Student: What is the target, and how does the starting design sit on it?

Tutor: The target is a helix-turn-helix transcriptional regulator from Arcobacteraceae, possibly just one domain, and the binder is an antibody Fv. All structures and binding effects here are computed, not measured.

Student: The target sequence is: MSNINNTQKLLRANQVAKYLGIGLSTVWLYAKQGKITPIKLSHRVTAFYLDEINKKFGIDEVEKSLNGGAL

The starting design is: VH: QVQLQQPGAELVMPGASVKLSCKASGYTSTDDSMHWVKQRPGEGLEWIGEISPEKGDTNDNQKFKGKATLTVDKSSSTAYMQLSSLTSEDSAVYYCARLRWGIGGPYAIDYWGQGTSVTVSS VL: DIQMTQSPSSLSASLGGKVTITCKASQDIYDALAWYQHKPGKGPRLLIHYASILQPGIPSRFSGSGSGRDYSFSISNLEPVDIATYYCLQLDGSVTFGAGTKLELK

Folding the sequences together gives this model.
């Protein structure tokens, strides 16, 4: 089952920072620049689509999963 | 330099209302929100609610529904909290505090007023 | 509603020592947690935000860590100026303080 539904996974800003290996302020800078799209889930709760992040940063989901080791 | 100016003390009668003020200066961001926090003598800090000064939208702790009403006067950069139907349980110090927005991250309550001491007595 | 359980309620420690305070959230708060110092007659002071990010101007002897539901705050090399009550605050949508920890020196 590949996972179009799995590619709708949402990450919070701290998870994006850890996933990309960047600072939290850089995540918010990218959101301001339109490099990633902030999704408002509720008042002051913002998330980001994992699929968009993988596409925008050239990340292969299969490769990331294998390299994560905790698969 | 960010400053949040609050009156030092208010003495009020049971059953009355009081309107507490918080005058903001030293910053120009319209995306910041103003938060209100209660502390009774010998007790911890308790969040009351917040207001967006630009839009007037509020987000309130359900515990304070009907007790606290948050407003802003944008022209004077002053936030207000009205406390109604005062009882001895409302005797406390009330702080206003700013939630910072911006490139450095939107999620810090970083500047606080010195608090207004409200005493409800007969 | 997110509940914050802060422990302990009070501490007694020696100058130069180290203390650790914990906060546990009732659900994942995605590192949206801050630590405050509160002294009588003053407004609270932000020490740490996003669980581990030290506020500019705060000494490095203050530190924070944790993730998910479990967060810790430590002060090393305790000084007399550190006598205060310390609070955690969660900011994941709603806003909830921990009950506080009163720090006293022996």
């Amino acid at each position: 089952m590949s996972n179009i539904n799995n590619t709708q996974k949402l990450l919070r800003a701290n998870q994006v920072a850890k996933y990309l290996g960047i600072g939290l302020s850089t995540v918010w800078l990218y959101a301001k620049q339109g490099k990633i799209t902030p999704i408002k889930l509720s008042h002051r709760v913002t998330a980001f689509y994992l699929d968009e992040i993988n596409k925008k940063f050239g990340i292969d989901e299969v490769e990331k999963s294998l390299n994560g080791g905790a698969l | 330099q960010v400053q949040l100016q609050q009156p030092g003390a208010e003495l009020v009668m049971p059953g009355a209302s009081v309107k507490l003020s918080c005058k903001a200066s030293g910053y120009t961001s319209t995306d910041d929100s103003m938060h209100w926090v209660k502390q009774r003598p010998g007790e911890g800090l308790e969040w009351i609610g917040e207001i967006s000064p630009e839009k007037g939208d509020t987000n309130d702790n359900q515990k304070f529904k009907g007790k606290a009403t948050l407003t802003v006067d944008k022209s004077s950069s002053t936030a207000y909290m009205q406390l109604s139907s005062l009882t001895s349980e409302d005797s406390a110090v009330y702080y206003c505090a700013r939630l910072r927005w911006g490139i450095g991250g939107p999620y810090a309550i970083d500047y606080w007023g010195q608090g207004t001491s409200v005493t409800v007595s007969s | 509603d997110i509940q914050m359980t802060q422990s302990p309620s009070s501490l007694s420690a020696s100058l130069g020592g180290k203390v650790t305070i914990t906060c546990k959230a009732s659900q994942d708060i995605y590192d949206a947690l801050a630590w405050y110092q509160h002294k009588p007659g003053k407004g609270p002071r932000l020490l740490i935000h996003y669980a581990s990010i030290l506020q500019p101007g705060i000494p490095s002897r203050f530190s924070g860590s944790g993730s998910g539901r479990d967060y810790s705050f430590s002060i090393s090399n305790l000084e007399p100026v550190d006598i205060a009550t310390y609070y955690c605050l969660q900011l994941d949508g709603s806003v909830t303080f921990g009950a506080g920890t009163k720090l006293e020196l022996k």

Tutor: Numbering is sequential along each chain, with no antibody scheme. H: and L: mark the binder's heavy and light chains; unprefixed residues are the target's.

The heavy chain meets a target loop, where H:E50 and H:N59 touch H43, and H:E50, H:L99 and H:Y107 contact R44. H:Y107 also reaches W28 on a helix. The light chain sets L:Y30, L:D31 and L:D92 around R12, N14 and Q15, with L:Y50 against L24. Each round is compared with the baseline, the best design so far.

Student: What does L:D92W do? That CDR-L3 aspartate forms a salt bridge with R12.

Tutor: The modelled interface deteriorates sharply, and no reliable pose emerges. Tryptophan removes the charge pairing and adds bulk, and either could be responsible.

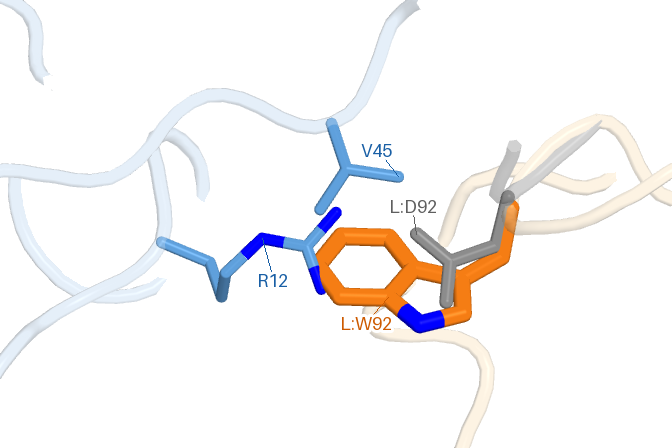
L:D92W overlaid on the earlier pose near R12 and V45, with the old side chain gray, the new one orange and target residues blue. The close-ups each come from a single predicted structure, whose polar contacts are dashed; the description keeps to bonds found in a majority of the models.

Student: And H:P106Q, where the CDR-H3 proline grazes W28?

Tutor: It ranks far lower, with no dependable placement. Proline restricts the backbone, so it may shape the loop more than its faint contact suggests.

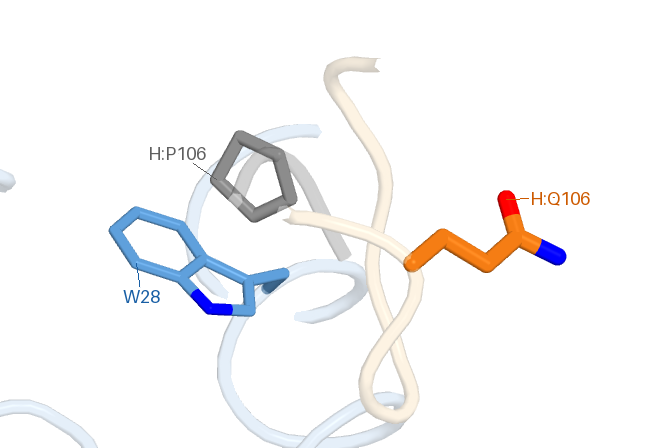
H:P106Q overlaid on the earlier pose beside W28.

Student: Its neighbor also just brushes W28. What about H:G105L?

Tutor: This is a much poorer predicted binder, and its pose is uncertain. The loop may need glycine's small size or backbone freedom.

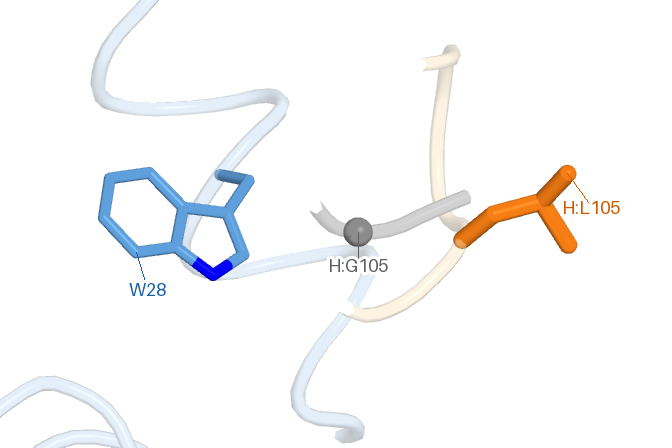
H:G105L overlaid on the earlier pose beside W28.

Student: H:Y107W changes the CDR-H3 tyrosine lying against W28 and R44. How does it fare?

Tutor: The modelled interface improves, making this the baseline. The tryptophan packs on R44, while H:W101 takes up W28 and L:L91 gains contact with R44. A broader ring plausibly suits arginine's flat, charged end.

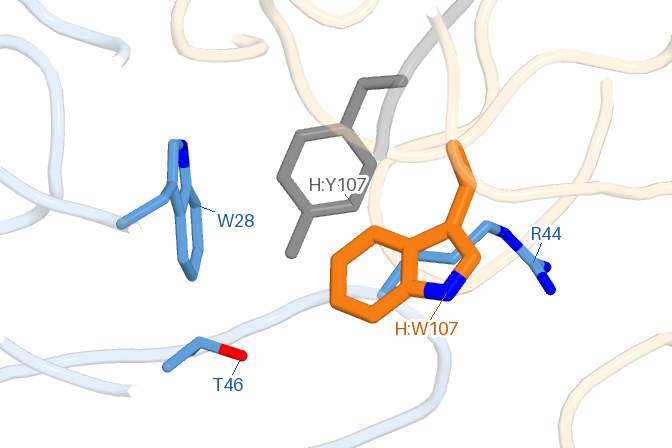
H:Y107W with W28, R44 and T46.

Student: What if H:W107G then removes that ring from R44?

Tutor: Predicted affinity is far lower, and no convincing pose remains. Together with the previous round, that suggests a large aromatic surface matters here.

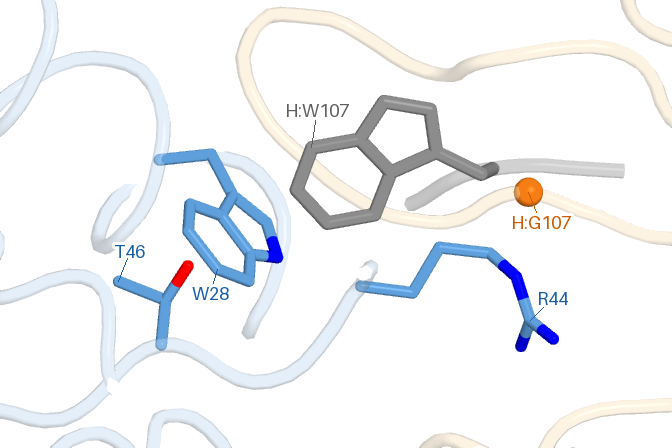
H:W107G with W28, R44 and T46.

Student: In CDR-L3, L:G93 hydrogen-bonds through its backbone to R44 and the backbone of H43. What follows from L:G93L?

Tutor: It ranks lower. Leucine keeps the R44 bond and packs on V45, but its H43 bond goes, as does H:N59's packing there. New contacts from L:Y30 to Q15 and from L:D92's backbone to R44 evidently don't compensate. A side chain may hinder the close approach of the two backbones.

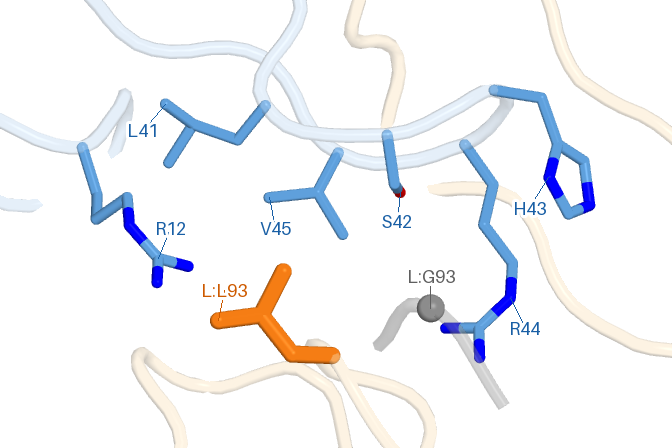
L:G93L with R12 and the stretch from L41 to V45.

Student: H:P106 now rests against W28. How does H:P106R go?

Tutor: It is predicted to be very harmful, leaving no trustworthy pose. Both long, polar replacements fare badly, consistent with a need for proline's compact, rigid ring.

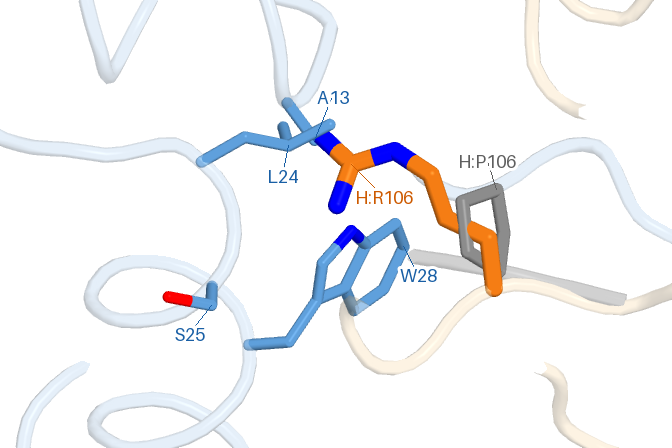
H:P106R overlaid on the earlier pose near A13, L24, S25 and W28.

Student: And L:G93W, at the glycine whose backbone bonds to H43 and R44?

Tutor: That gives a poorer predicted binder, with an unsettled pose. As with leucine, crowding is a likely cause.

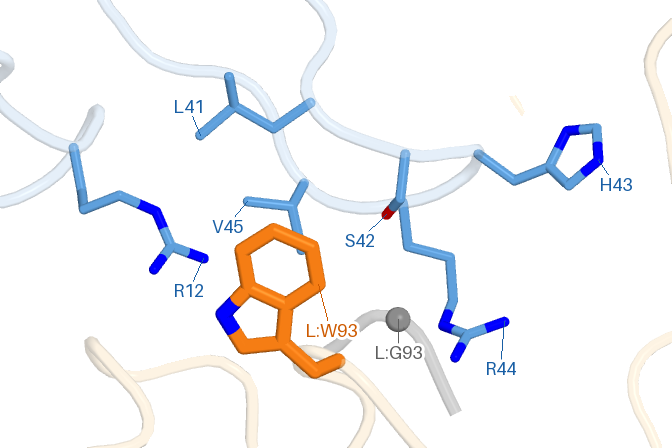
L:G93W with R12 and the stretch from L41 to V45.

Student: H:H35N alters a CDR-H1 histidine that scarcely reaches R44. What happens?

Tutor: The modelled interface deteriorates. Asparagine makes no lasting target contact, L:L91 loses R44, and L:G93 loses its H43 bond, although H:E50 gains a hydrogen bond to H43 and L:Y30 gains Q15. The histidine may support the surroundings of R44 indirectly.

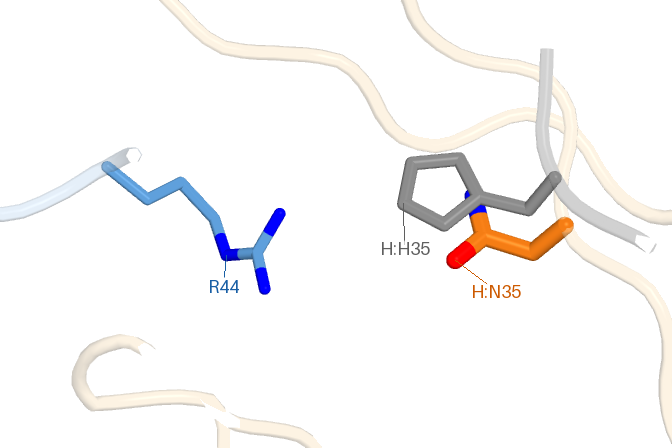
H:H35N with R44.

Student: What about H:A108I, at a CDR-H3 alanine with no stable target contact?

Tutor: It ranks higher and becomes the baseline, keeping H:W107. Isoleucine has no stable contact either. Elsewhere, H:E50 gains a hydrogen bond to H43, L:Y30 packs on Q15 and L:Y50 on N14, while H:N59 leaves H43 and L:L91 leaves R44. These exchanges don't clearly explain the gain; perhaps isoleucine braces the loop from within.

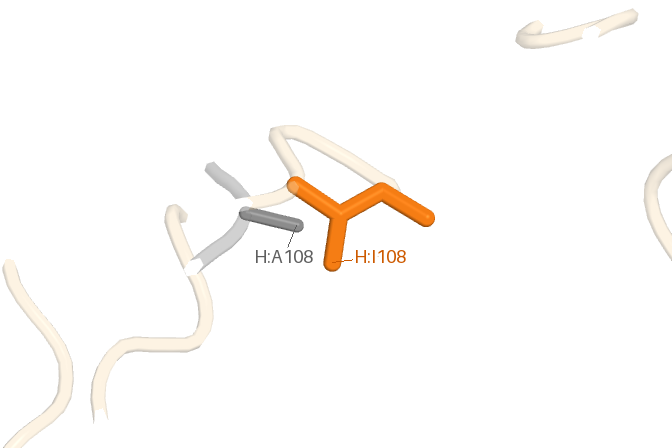
H:A108I, with no target residue near enough to draw.

Student: In CDR-L1, L:D31 hydrogen-bonds to N14. What does L:D31N do?

Tutor: Predicted affinity falls steeply, and the pose becomes unreliable. Asparagine is similar in size and can still hydrogen-bond, so that contact alone doesn't explain it. The negative charge may matter on this rather basic target.

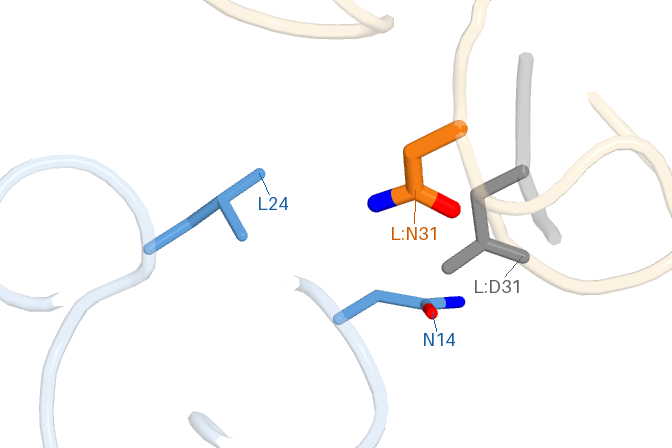
L:D31N with N14 and L24.

Student: H:L99E replaces a CDR-H3 leucine packed against R44. What is the result?

Tutor: It is a better predicted binder and joins the retained mutations in the baseline. Glutamate forms a salt bridge with R44, probably satisfying a charge that leucine could only cover. H:W101 also gains K32, and H:P106 and H:W107 pack on W28, while L:Y50 loses N14.

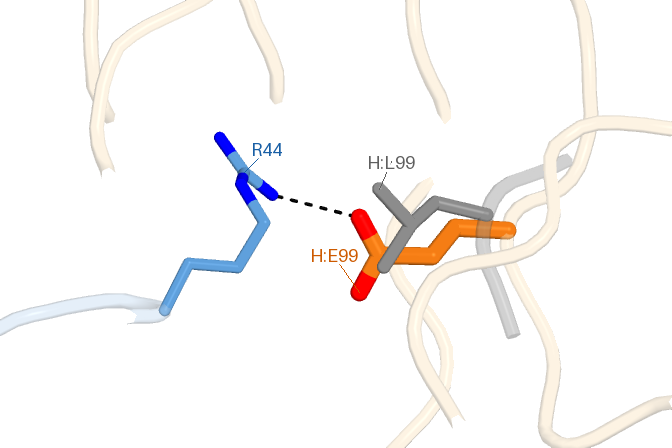
H:L99E with R44, the old binder overlaid on the new pose.

Student: And H:S33T, at a CDR-H1 serine without a persistent target contact?

Tutor: It is predicted to be harmless but no real help, so the baseline stands. Threonine makes no persistent contact either, and its extra methyl seems tolerated.

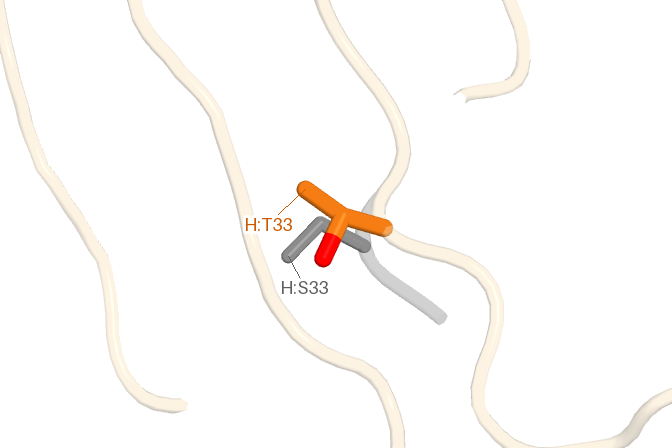
H:S33T, with no target residue near enough to draw.

Student: L:Y30 in CDR-L1 lies against R12 and Q15. How does L:Y30Q compare?

Tutor: It ranks lower. Glutamine keeps R12 but loses Q15, suggesting that the broad ring spans them better.

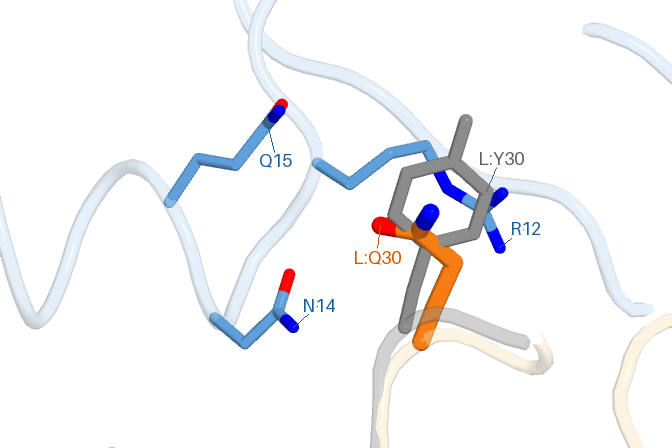
L:Y30Q with R12, N14 and Q15.

Student: What about H:G105N, at the glycine skimming W28?

Tutor: Predicted affinity is lower. Asparagine only brushes L24, S25 and W28, while H:E50 stops packing on H43 and L:Y50 on W28. The penalty is milder than leucine's on the starting design, but both suggest that this loop favors glycine.

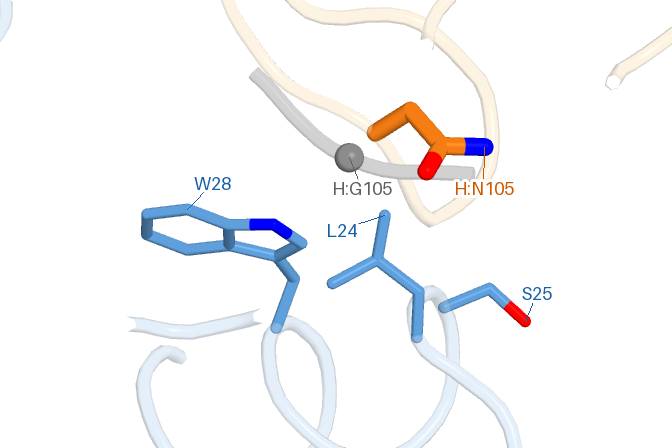
H:G105N with L24, S25 and W28.

Student: H:E50 in CDR-H2 packs on and hydrogen-bonds to H43, and forms a salt bridge with R44. What does H:E50G do?

Tutor: The modelled interface deteriorates greatly. Glycine holds no steady contact with the target. H:E99 apparently cannot stand in for a glutamate that engages both loop residues.

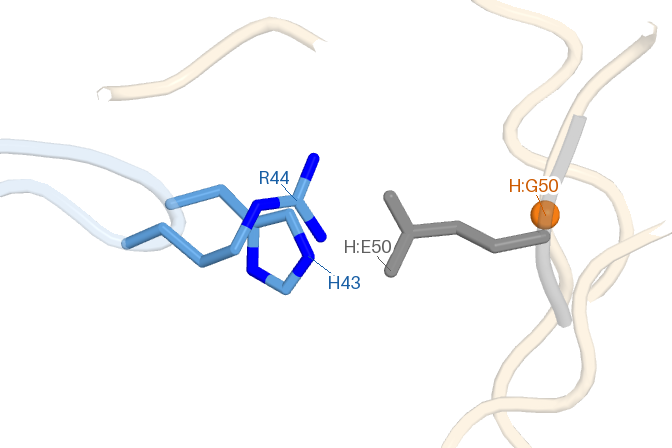
H:E50G with H43 and R44.

Student: And L:Y30D, replacing the tyrosine against R12 and Q15?

Tutor: It is predicted to be harmful. Aspartate packs on R12, forms a salt bridge with it and hydrogen-bonds to N14, yet loses Q15, as glutamine does. The ring's coverage seems worth more than these polar bonds.

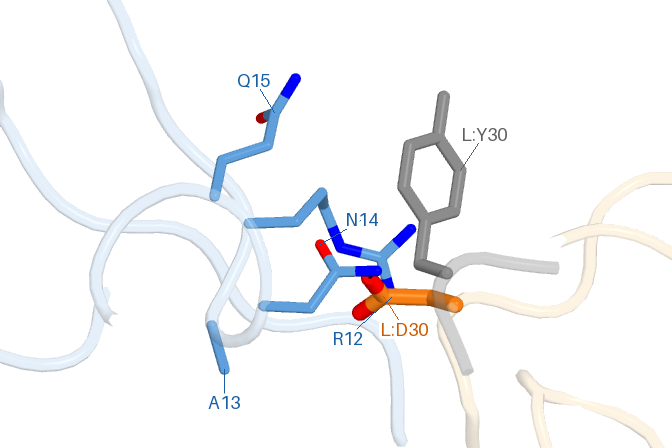
L:Y30D with R12, A13, N14 and Q15.

Student: Which design comes out best overall?

Tutor: The one carrying H:Y107W + H:A108I + H:L99E. It ranks far higher than the start, and its interface is predicted with confidence.

Its sequence is: VH: QVQLQQPGAELVMPGASVKLSCKASGYTSTDDSMHWVKQRPGEGLEWIGEISPEKGDTNDNQKFKGKATLTVDKSSSTAYMQLSSLTSEDSAVYYCARERWGIGGPWIIDYWGQGTSVTVSS VL: DIQMTQSPSSLSASLGGKVTITCKASQDIYDALAWYQHKPGKGPRLLIHYASILQPGIPSRFSGSGSGRDYSFSISNLEPVDIATYYCLQLDGSVTFGAGTKLELK

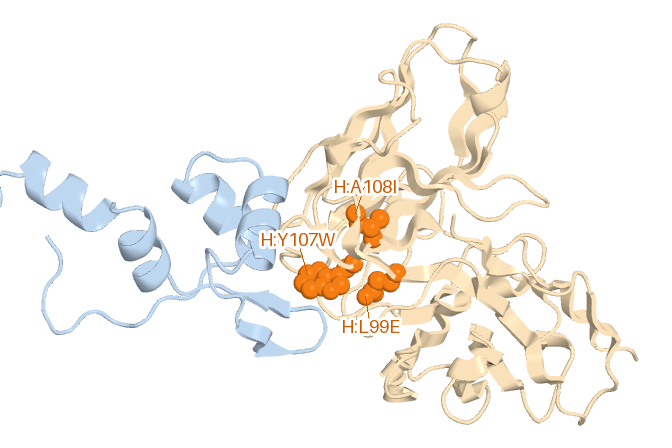
The final complex, with the target pale blue, the binder pale orange and side chains changed from the start as orange spheres.

Student: So what does this target want from a binder?

Tutor: The predictions favor acids and an aromatic ring around R44: glutamates at H:50 and H:99, and tryptophan at H:107. H:E50 and H:N59 also hold H43. Around W28 they favor rings, supplied by H:W101, H:P106, H:W107 and L:Y50, with H:W101 extending to K32 and L:Y50 to L24. On the light chain, they favor aspartate at L:92 for R12, aspartate at L:31 beside N14, and tyrosine at L:30 across R12 and Q15.

Residues with little or no contact count too: the predictions prefer isoleucine to alanine at H:108 and histidine to asparagine at H:35. They argue against replacing the glycines at H:105 and L:93 with larger residues, swapping H:P106 for a long polar side chain, removing the interface acids, or trading the L:Y30 ring for a smaller polar group, even one that makes a salt bridge.